Tuning a minibinder against a DUF2267 protein

The target was a DUF2267 domain-containing protein from Nostocales: MEYEQFLDAASQLPFIPDRETADAAVKAVLGILASKLDEEQAHQLTDNLPEPLNYQRLHSHQARKLPISADEYIAVICEQFKLDDIQASELIQETLRVTKEAVKDKIQELTSRLPADWSALIEAA

The minibinder started from this sequence: NDEEYAEIMERELREMLRLYARAKAAGDEELAREVAKIIVPYIVPRRRARRRGRYGPARRLLLFLYLRVVRLVRRRLQ

The two are predicted to dock like this:
């Protein structure tokens, strides 16, 4: 899985205006996910992702699991990228879809300790 | 009032997520994905969830969806 595939997926959304925004969006979506996971699961995630999506970049700002709910995740993306909740949810879903392709059968282990709202969000993608 | 209304809608959503978690725990991945796809469009930020137009019709829809999820789970996990 190449990083270009993540950027292509985000860029196909009509509200993502350019590649720089797509890059920032993918990193924000996956940075929050990686910070929600425990350290072991965050490494499992990032070990299957292409550069620049590495553990240091995505998880380096957190000493422990980020305590936010799935609706707060959507809210953070709304605020950061000036999107409505439907647009933010679409961006998250599309990025998670490509992420599931990259991690394949390991997605079940990655989501095994997540709360139900997060697990459902990833499951639906 | 809008505050009380939002809290009721959040409770109903939490109950549907509990049924999703039961499908996952039972190992029925097809059911879990089907239920998740019904629920996830209704995971919305709390601030936006309090808007009057957003919750009026949605309460009856959420109750209908909850009953549908209950029937799916009971049929599959009886």
């Amino acid at each position: 899985m190449e990083y270009e595939q993540f950027l292509d997926a985000a860029s196909q959304l009509p509200f993502i205006p350019d590649r720089e925004t797509a890059d920032a969006a993918v990193k924000a979506v996956l940075g929050i996910l990686a910070s929600k996971l425990d350290e072991e699961q965050a490494h499992q995630l990032t070990d299957n992702l292409p550069e620049p999506l590495n553990y240091q970049r995505l998880h380096s700002h957190q000493a422990r699991k980020l305590p936010i709910s799935a609706d707060e995740y959507i809210a953070v993306i709304c605020e950061q990228f000036k999107l409505d909740d439907i647009q933010a949810s679409e961006l998250i879903q599309e990025t998670l879809r490509v992420t599931k392709e990259a991690v394949k059968d390991k997605i079940q282990e990655l989501t095994s300790r997540l709360p139900a709202d997060w697990s459902a969000l990833i499951e639906a993608a | 009032n809008d505050e009380e209304y939002a809290e009721i809608m959040e409770r109903e959503l939490r109950e549907m997520l509990r049924l999703y978690a039961r499908a996952k725990a039972a190992g029925d991945e097809e059911l879990a994905r089907e239920v998740a796809k019904i629920i996830v469009p209704y995971i919305v930020p709390r601030r936006r969830a309090r808007r009057r137009g957003r919750y009026g019709p949605a309460r009856r829809l959420l109750l209908f969806l909850y009953l549908r999820v209950v029937r799916l789970v009971r049929r599959r996990l009886q």

All structures and binding effects described here came from computational prediction, and none was measured.

The first step, Leu17Phe+Val40Arg, was predicted to make the binder bind far more weakly. Its Leu17 had rested against the target's Ala116 and Asp117, and Val40 against Ala120, Leu121 and Ala124. The variant could not be placed reliably, but a long, charged arginine probably suited that small hydrophobic patch poorly, and the bulkier phenylalanine may have added to the trouble.

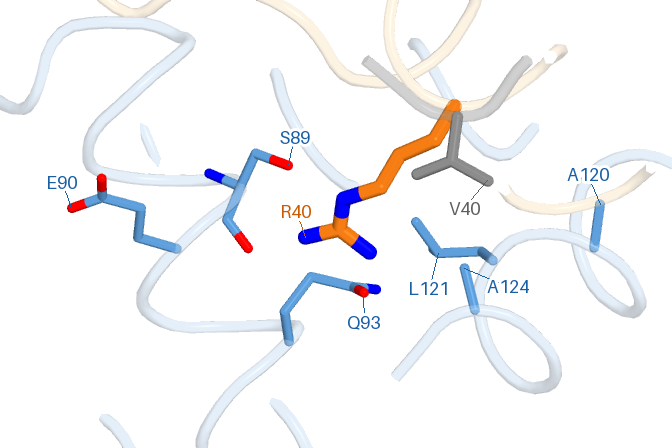
Val40Arg laid onto the earlier pose, with the old side chain in gray, the new one in orange, and target residues including Ala120, Leu121 and Ala124 in blue. The close-ups each come from a single predicted structure, whose polar contacts are dashed; the discussion ignores those that don't recur across predictions.

Lys24Leu+Arg48Glu, also made from the starting design, was predicted to be very harmful. Lys24 had formed a hydrogen bond with target Gln108 and a salt bridge with Glu123, neither of which a leucine side chain can make. Arg48 had grazed target Asp84 and Asp85, which might repel a glutamate. No dependable complex emerged to distinguish these explanations.

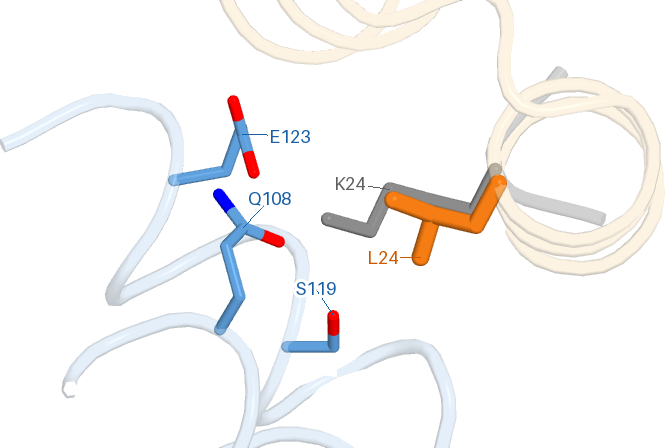
Lys24Leu laid onto the earlier pose, beside target Gln108, Ser119 and Glu123.

With Leu17Lys+Glu29His, the design was predicted to bind much more weakly. Histidine removed a negative charge near target Glu123, which seemed favorable in principle, while lysine replaced the compact hydrophobic group against target Ala116 and Asp117. The lysine was the likelier culprit, though the binder's placement was too uncertain to tell.

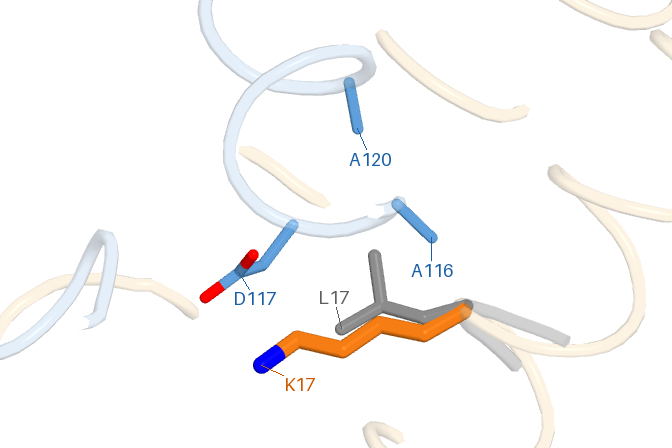
Leu17Lys with target Ala116, Asp117 and Ala120.

Ala36Tyr+Arg46Asn was predicted to be strongly harmful, and gave no trustworthy binding arrangement. Ala36, on the binder's second helix, had nestled among target Ala120, Glu123 and Ala124, where a tyrosine ring probably had no room. Replacing Arg46 also took a positive charge away from the vicinity of target Asp71.

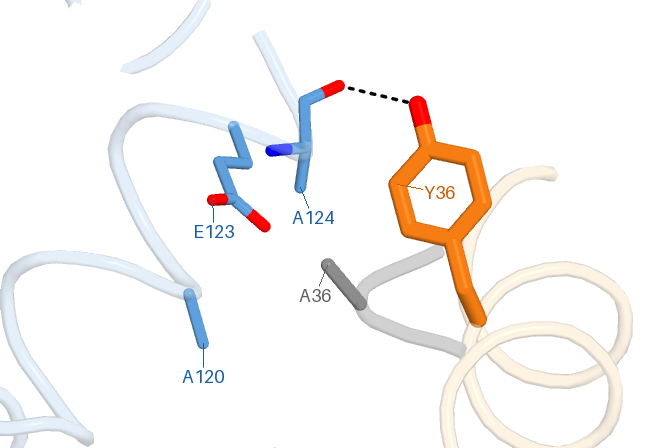
Ala36Tyr with target Ala120, Glu123 and Ala124.

The Arg14Glu+Glu29Ser variant was predicted to bind more tightly and became the parent sequence, the design on which new mutations were made. Position 14 had no lasting target contact before or after. Glu29 had sat near the target's Glu123, so the neutral serine, which only brushed it, plausibly relieved repulsion. Binder Ile39 also gained contact with target Ala120, and Lys24 traded its Glu123 salt bridge for a hydrogen bond to Ser119. Neither mutation was tested alone.

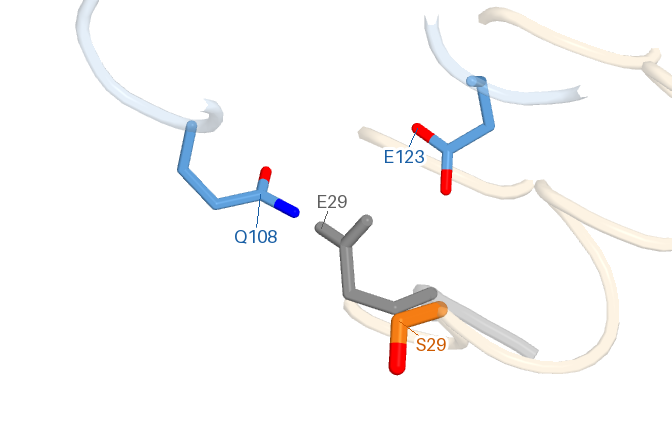
Glu29Ser with target Gln108 and Glu123.

Ala21Asn+Arg33Lys was predicted to be harmful and was dropped. Asn21 came just within reach of target Ala116, where alanine had made no steady contact. Lys33 stayed against target Glu123 and near the like-charged Lys100, but lacked arginine's hydrogen bond to the backbone of Ala125. The loss could not be assigned to either mutation.

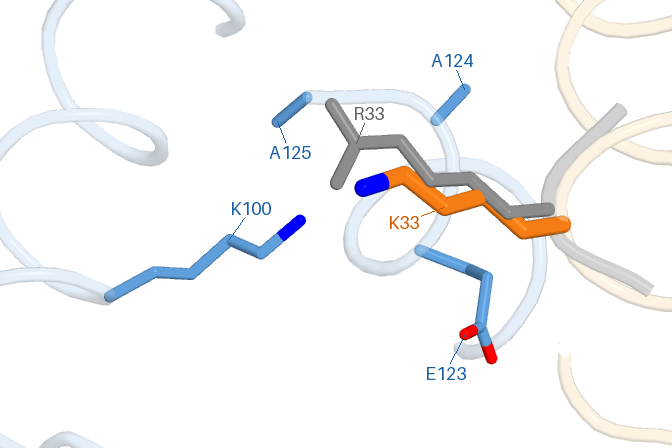
Arg33Lys with target Lys100, Glu123, Ala124 and Ala125.

Leu17Phe+Arg52Lys gave a design predicted to bind far more weakly than the parent sequence. Phe17 touched target Ala116 and Asp117, just as leucine had, while Lys52 failed to keep arginine's salt bridge to target Asp85. That missing bridge was the obvious change, but a rigid ring can also touch the same neighbors while fitting them less well.

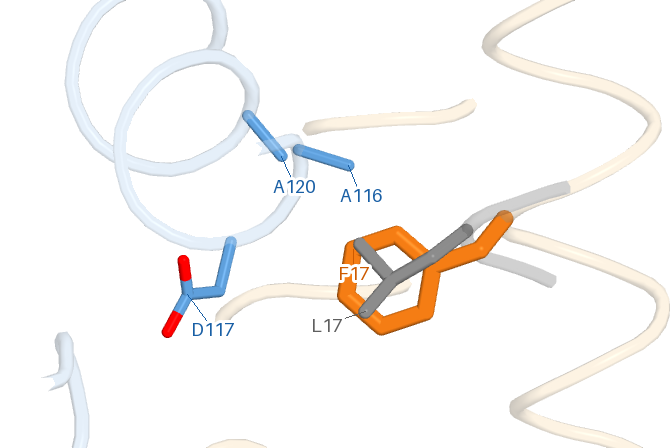
Leu17Phe with target Ala116, Asp117 and Ala120.

Ile39Trp+Arg52Glu was predicted to be harmless but no real gain, so the parent sequence stayed. Tryptophan kept position 39's contact with target Ala120 and extended it to Asp117, while position 52 again lost its bridge to target Asp85. Unless the new packing compensated, that bridge was dispensable, which cast suspicion on Phe17 in the previous step.

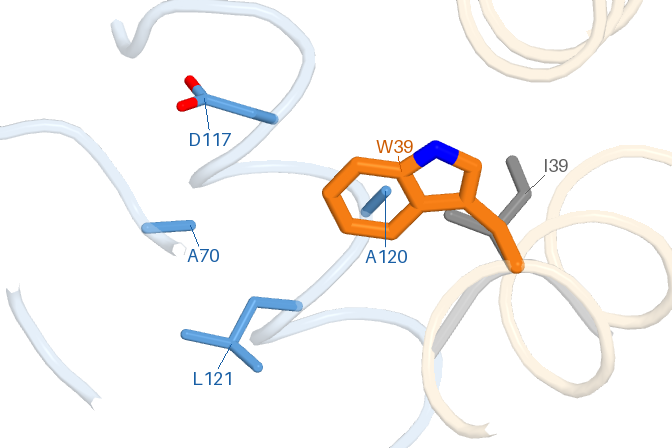
Ile39Trp with target Ala70, Asp117, Ala120 and Leu121.

After Ile43Tyr+Val44Lys, the binder was predicted to bind more weakly. Tyr43 kept isoleucine's contacts with target Ala70, Ile74 and Leu121, left Asp71, and hydrogen-bonded to the backbone of Asp117. Lys44 turned a marginal contact with target Asp85 into a salt bridge. However, binder Leu17 and Ile39 lost their packing against Ala116 and Ala120, respectively, so the new polar bonds may have come at the expense of fit elsewhere.

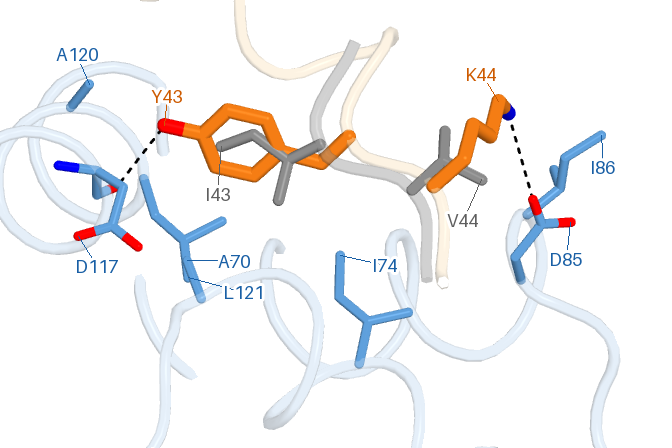
Ile43Tyr+Val44Lys with target residues including Ile74, Asp85, Asp117 and Leu121.

The single mutation Met9Ala was predicted to be helpful and joined the parent sequence. Neither side chain at this first-helix position made steady contact with the target. Elsewhere, binder Val40 gained packing against target Ala124, Val44 met Asp85, and Arg33 bonded to the backbone of Glu123, while binder Ile39 and Ile43 lost contacts. The helices may have settled differently, but the contacts offered no direct explanation.

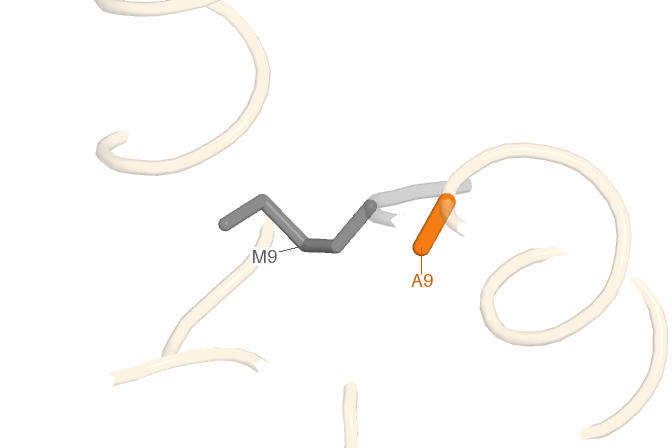
Met9Ala, with no target residue close enough to be drawn.

Arg33Lys+Pro45Ser produced a design predicted to bind more tightly, and both mutations were carried forward. Lys33 still lay against target Glu123, without arginine's backbone hydrogen bonds but also without its closeness to the positive Lys100. Position 45 had no stable target contact in either form. Proline disrupts helices, however, so serine may have let the second helix sit better, and binder Arg48 now packed against target Asp85 and Ile86. Since Arg33Lys had earlier been part of a losing pair, proline removal was an attractive but unproven explanation.

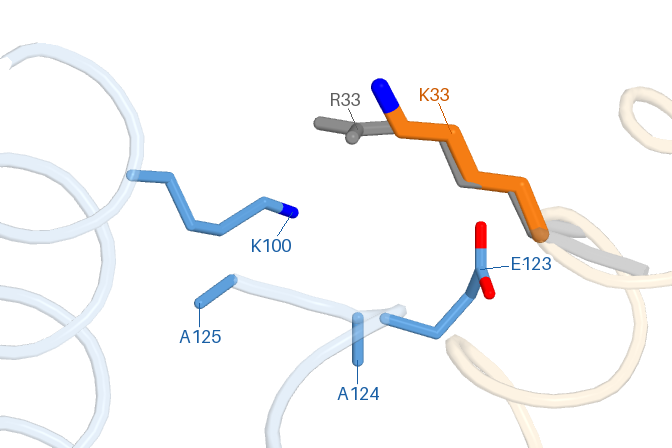
Arg33Lys beside target Lys100, Glu123, Ala124 and Ala125.

With Lys33Arg+Arg48Leu, predicted binding was about unchanged, and the parent sequence was retained. Arg33 recovered its hydrogen bonds to the backbone of target Glu123 and Ala125, along with its proximity to Lys100, effects that may have offset each other. Leu48 packed against target Asp85 and Ile86 as arginine had, suggesting that this position did not depend on a positive charge.

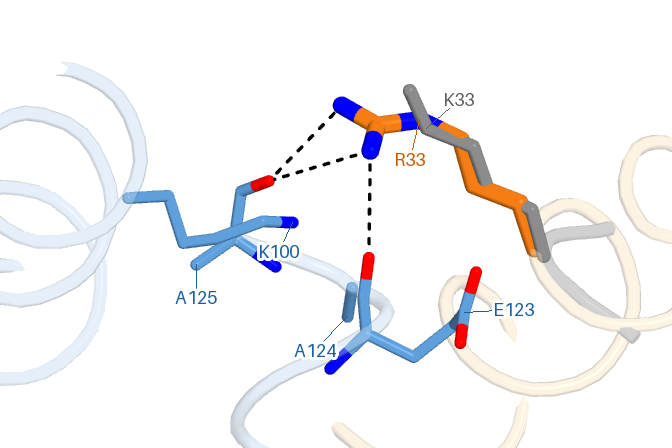
Lys33Arg with target Lys100, Glu123, Ala124 and Ala125.

Ile43Arg on its own was predicted to be harmful. Isoleucine had only skimmed target Asp71 and Ile74, whereas arginine pressed against both and formed a salt bridge with Asp71. Meanwhile, binder Ile39 lost target Ala120, and Val40 lost Leu121 and Ala124. As in the variant with tyrosine here, a larger side chain appeared to win local contacts while loosening the hydrophobic packing nearby.

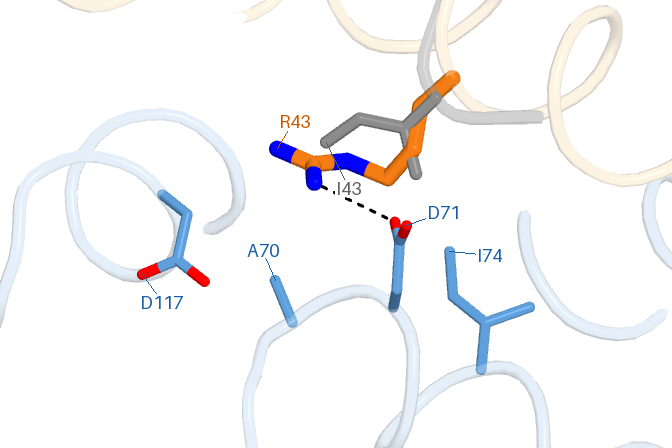
Ile43Arg with target Ala70, Asp71, Ile74 and Asp117.

The Lys24Ser+Ala36Tyr variant was predicted to bind much more weakly. The binder adopted a different pose, in which neither new residue steadily touched the target. Lys24 had by then been only at the fringe of the interface, but Ala36 had been seated against target Ala120, Glu123 and Ala124, so crowding by tyrosine was the more plausible cause.

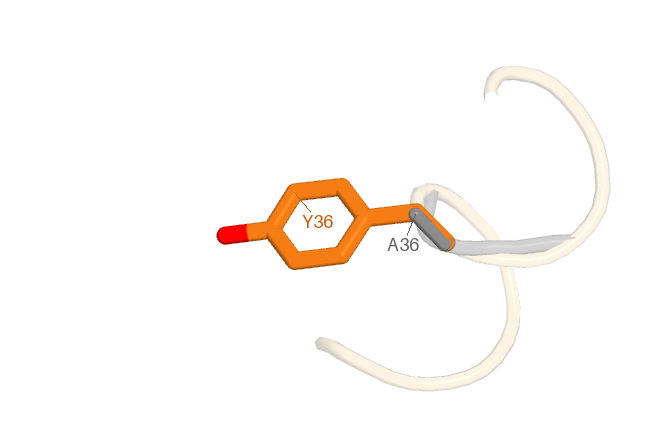
Ala36Tyr with the old binder laid onto the new pose and no target residue close enough to be drawn.

Ala36Phe+Val40Phe was predicted to be severely harmful, leaving no credible model of the complex. The two small side chains had together covered target Ala120, Leu121, Glu123 and Ala124. Phenylalanine preserved their hydrophobic character, so the likely problem was size, with the rings holding the binder and target helices apart.

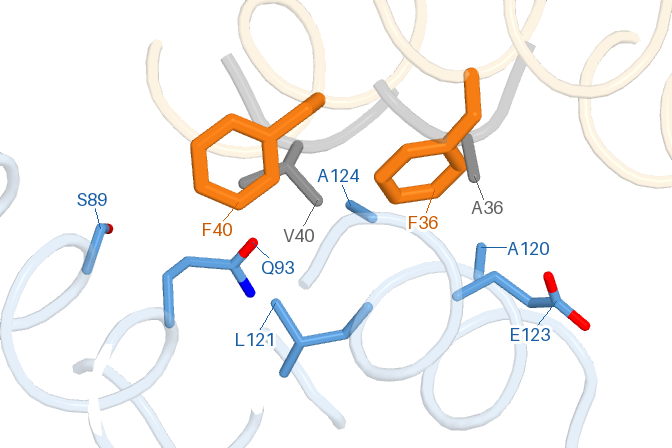
Ala36Phe+Val40Phe with target residues including Ala120, Leu121, Glu123 and Ala124.

Carrying Arg47Ala+Arg48Tyr, the design was predicted to bind more weakly. Arg47 had formed salt bridges with target Asp71 and Asp85, hydrogen-bonded to the Asp71 backbone, and lain across Ile74 and Ala75. Alanine scarcely reached the aspartates. Tyr48 kept contact with target Asp85 but lost Ile86. Removing Arg47 probably mattered more, although this step did not isolate it.

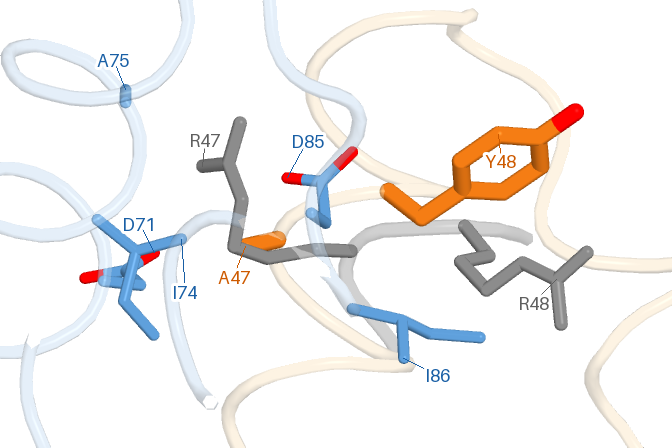
Arg47Ala+Arg48Tyr with target Asp71, Ile74, Ala75, Asp85 and Ile86.

Leu17His alone was predicted to be very harmful. Histidine still touched target Ala116 and Asp117, but binder Ile39 and Val40 lost their contacts with Ala120 and Ala124, respectively. Those changes only partly explained so large a drop. Together with the phenylalanine and lysine variants, the result suggested that this site favored leucine's branched, nonpolar shape.

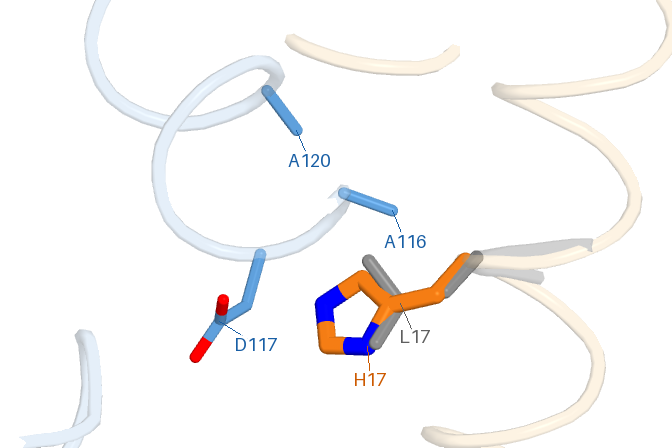
Leu17His with target Ala116, Asp117 and Ala120.

Lys24Arg+Ala36Trp yielded a binder predicted to bind far more weakly, with no reliable position on the target. Arginine conserved the charge of a lysine that had only lightly touched target Thr111, Ser119 and Glu123. Tryptophan put the largest side chain where a methyl group had met target Ala120, Glu123 and Ala124, again pointing to a lack of space.

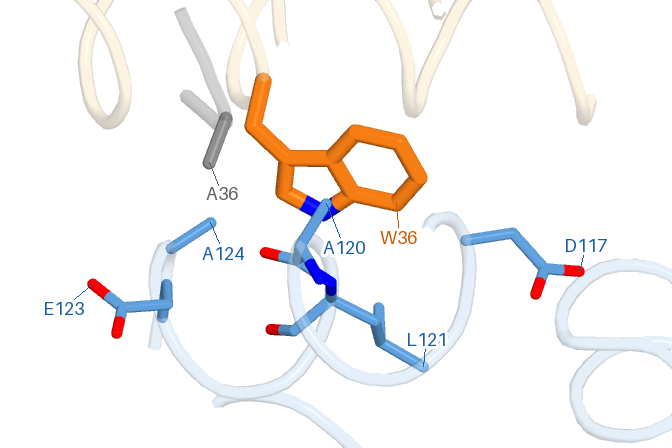
Ala36Trp with target residues including Ala120, Glu123 and Ala124.

The best design overall carried Met9Ala+Arg14Glu+Glu29Ser+Arg33Lys+Pro45Ser. It was predicted to bind far more tightly than the starting design, with a confidently modelled interface.

Its sequence was: NDEEYAEIAERELEEMLRLYARAKAAGDSELAKEVAKIIVPYIVSRRRARRRGRYGPARRLLLFLYLRVVRLVRRRLQ

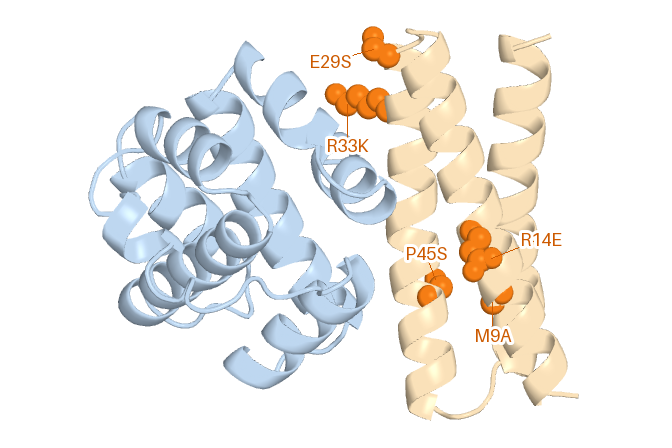
The whole final complex, with the target in pale blue, the binder in pale orange, and side chains that differ from the start as orange spheres.

Against this target, the predictions favored a close fit along the helix running from Ala116 to Ala124. On the binder, that meant leucine at 17, a tiny alanine at 36 and a compact valine at 40, with Ile39 alongside in a position that seemed to have more room. Binder Tyr20, which was never mutated, added hydrogen bonds to target Ser119 and Glu123, while Lys33 and Lys37 lay against Glu123 and Ala124, respectively.

At the target's acidic patch, the predictions favored positive side chains on the binder's second helix. Arg47 bridged target Asp71 and Asp85, supported by Arg46 and Arg50 at Asp71 and by Arg51 at Asp85. Binder Val44 and Arg48 supplied packing against Asp85 and Ile86. The gains themselves came from mutations at the rim or away from the interface, including a neutral residue at 29, alanine at 9 and the loss of proline at 45, though only Met9Ala was predicted to help by itself.

The predictions argued against aromatic rings at binder positions 17, 36 and 40, charged residues at 17 and 40, and larger polar side chains at 43, although much of that evidence came from paired mutations. Designs that gained a salt bridge while losing hydrophobic packing against the target's Ala116 to Ala124 helix were predicted to bind more weakly, so preserving that fit came first.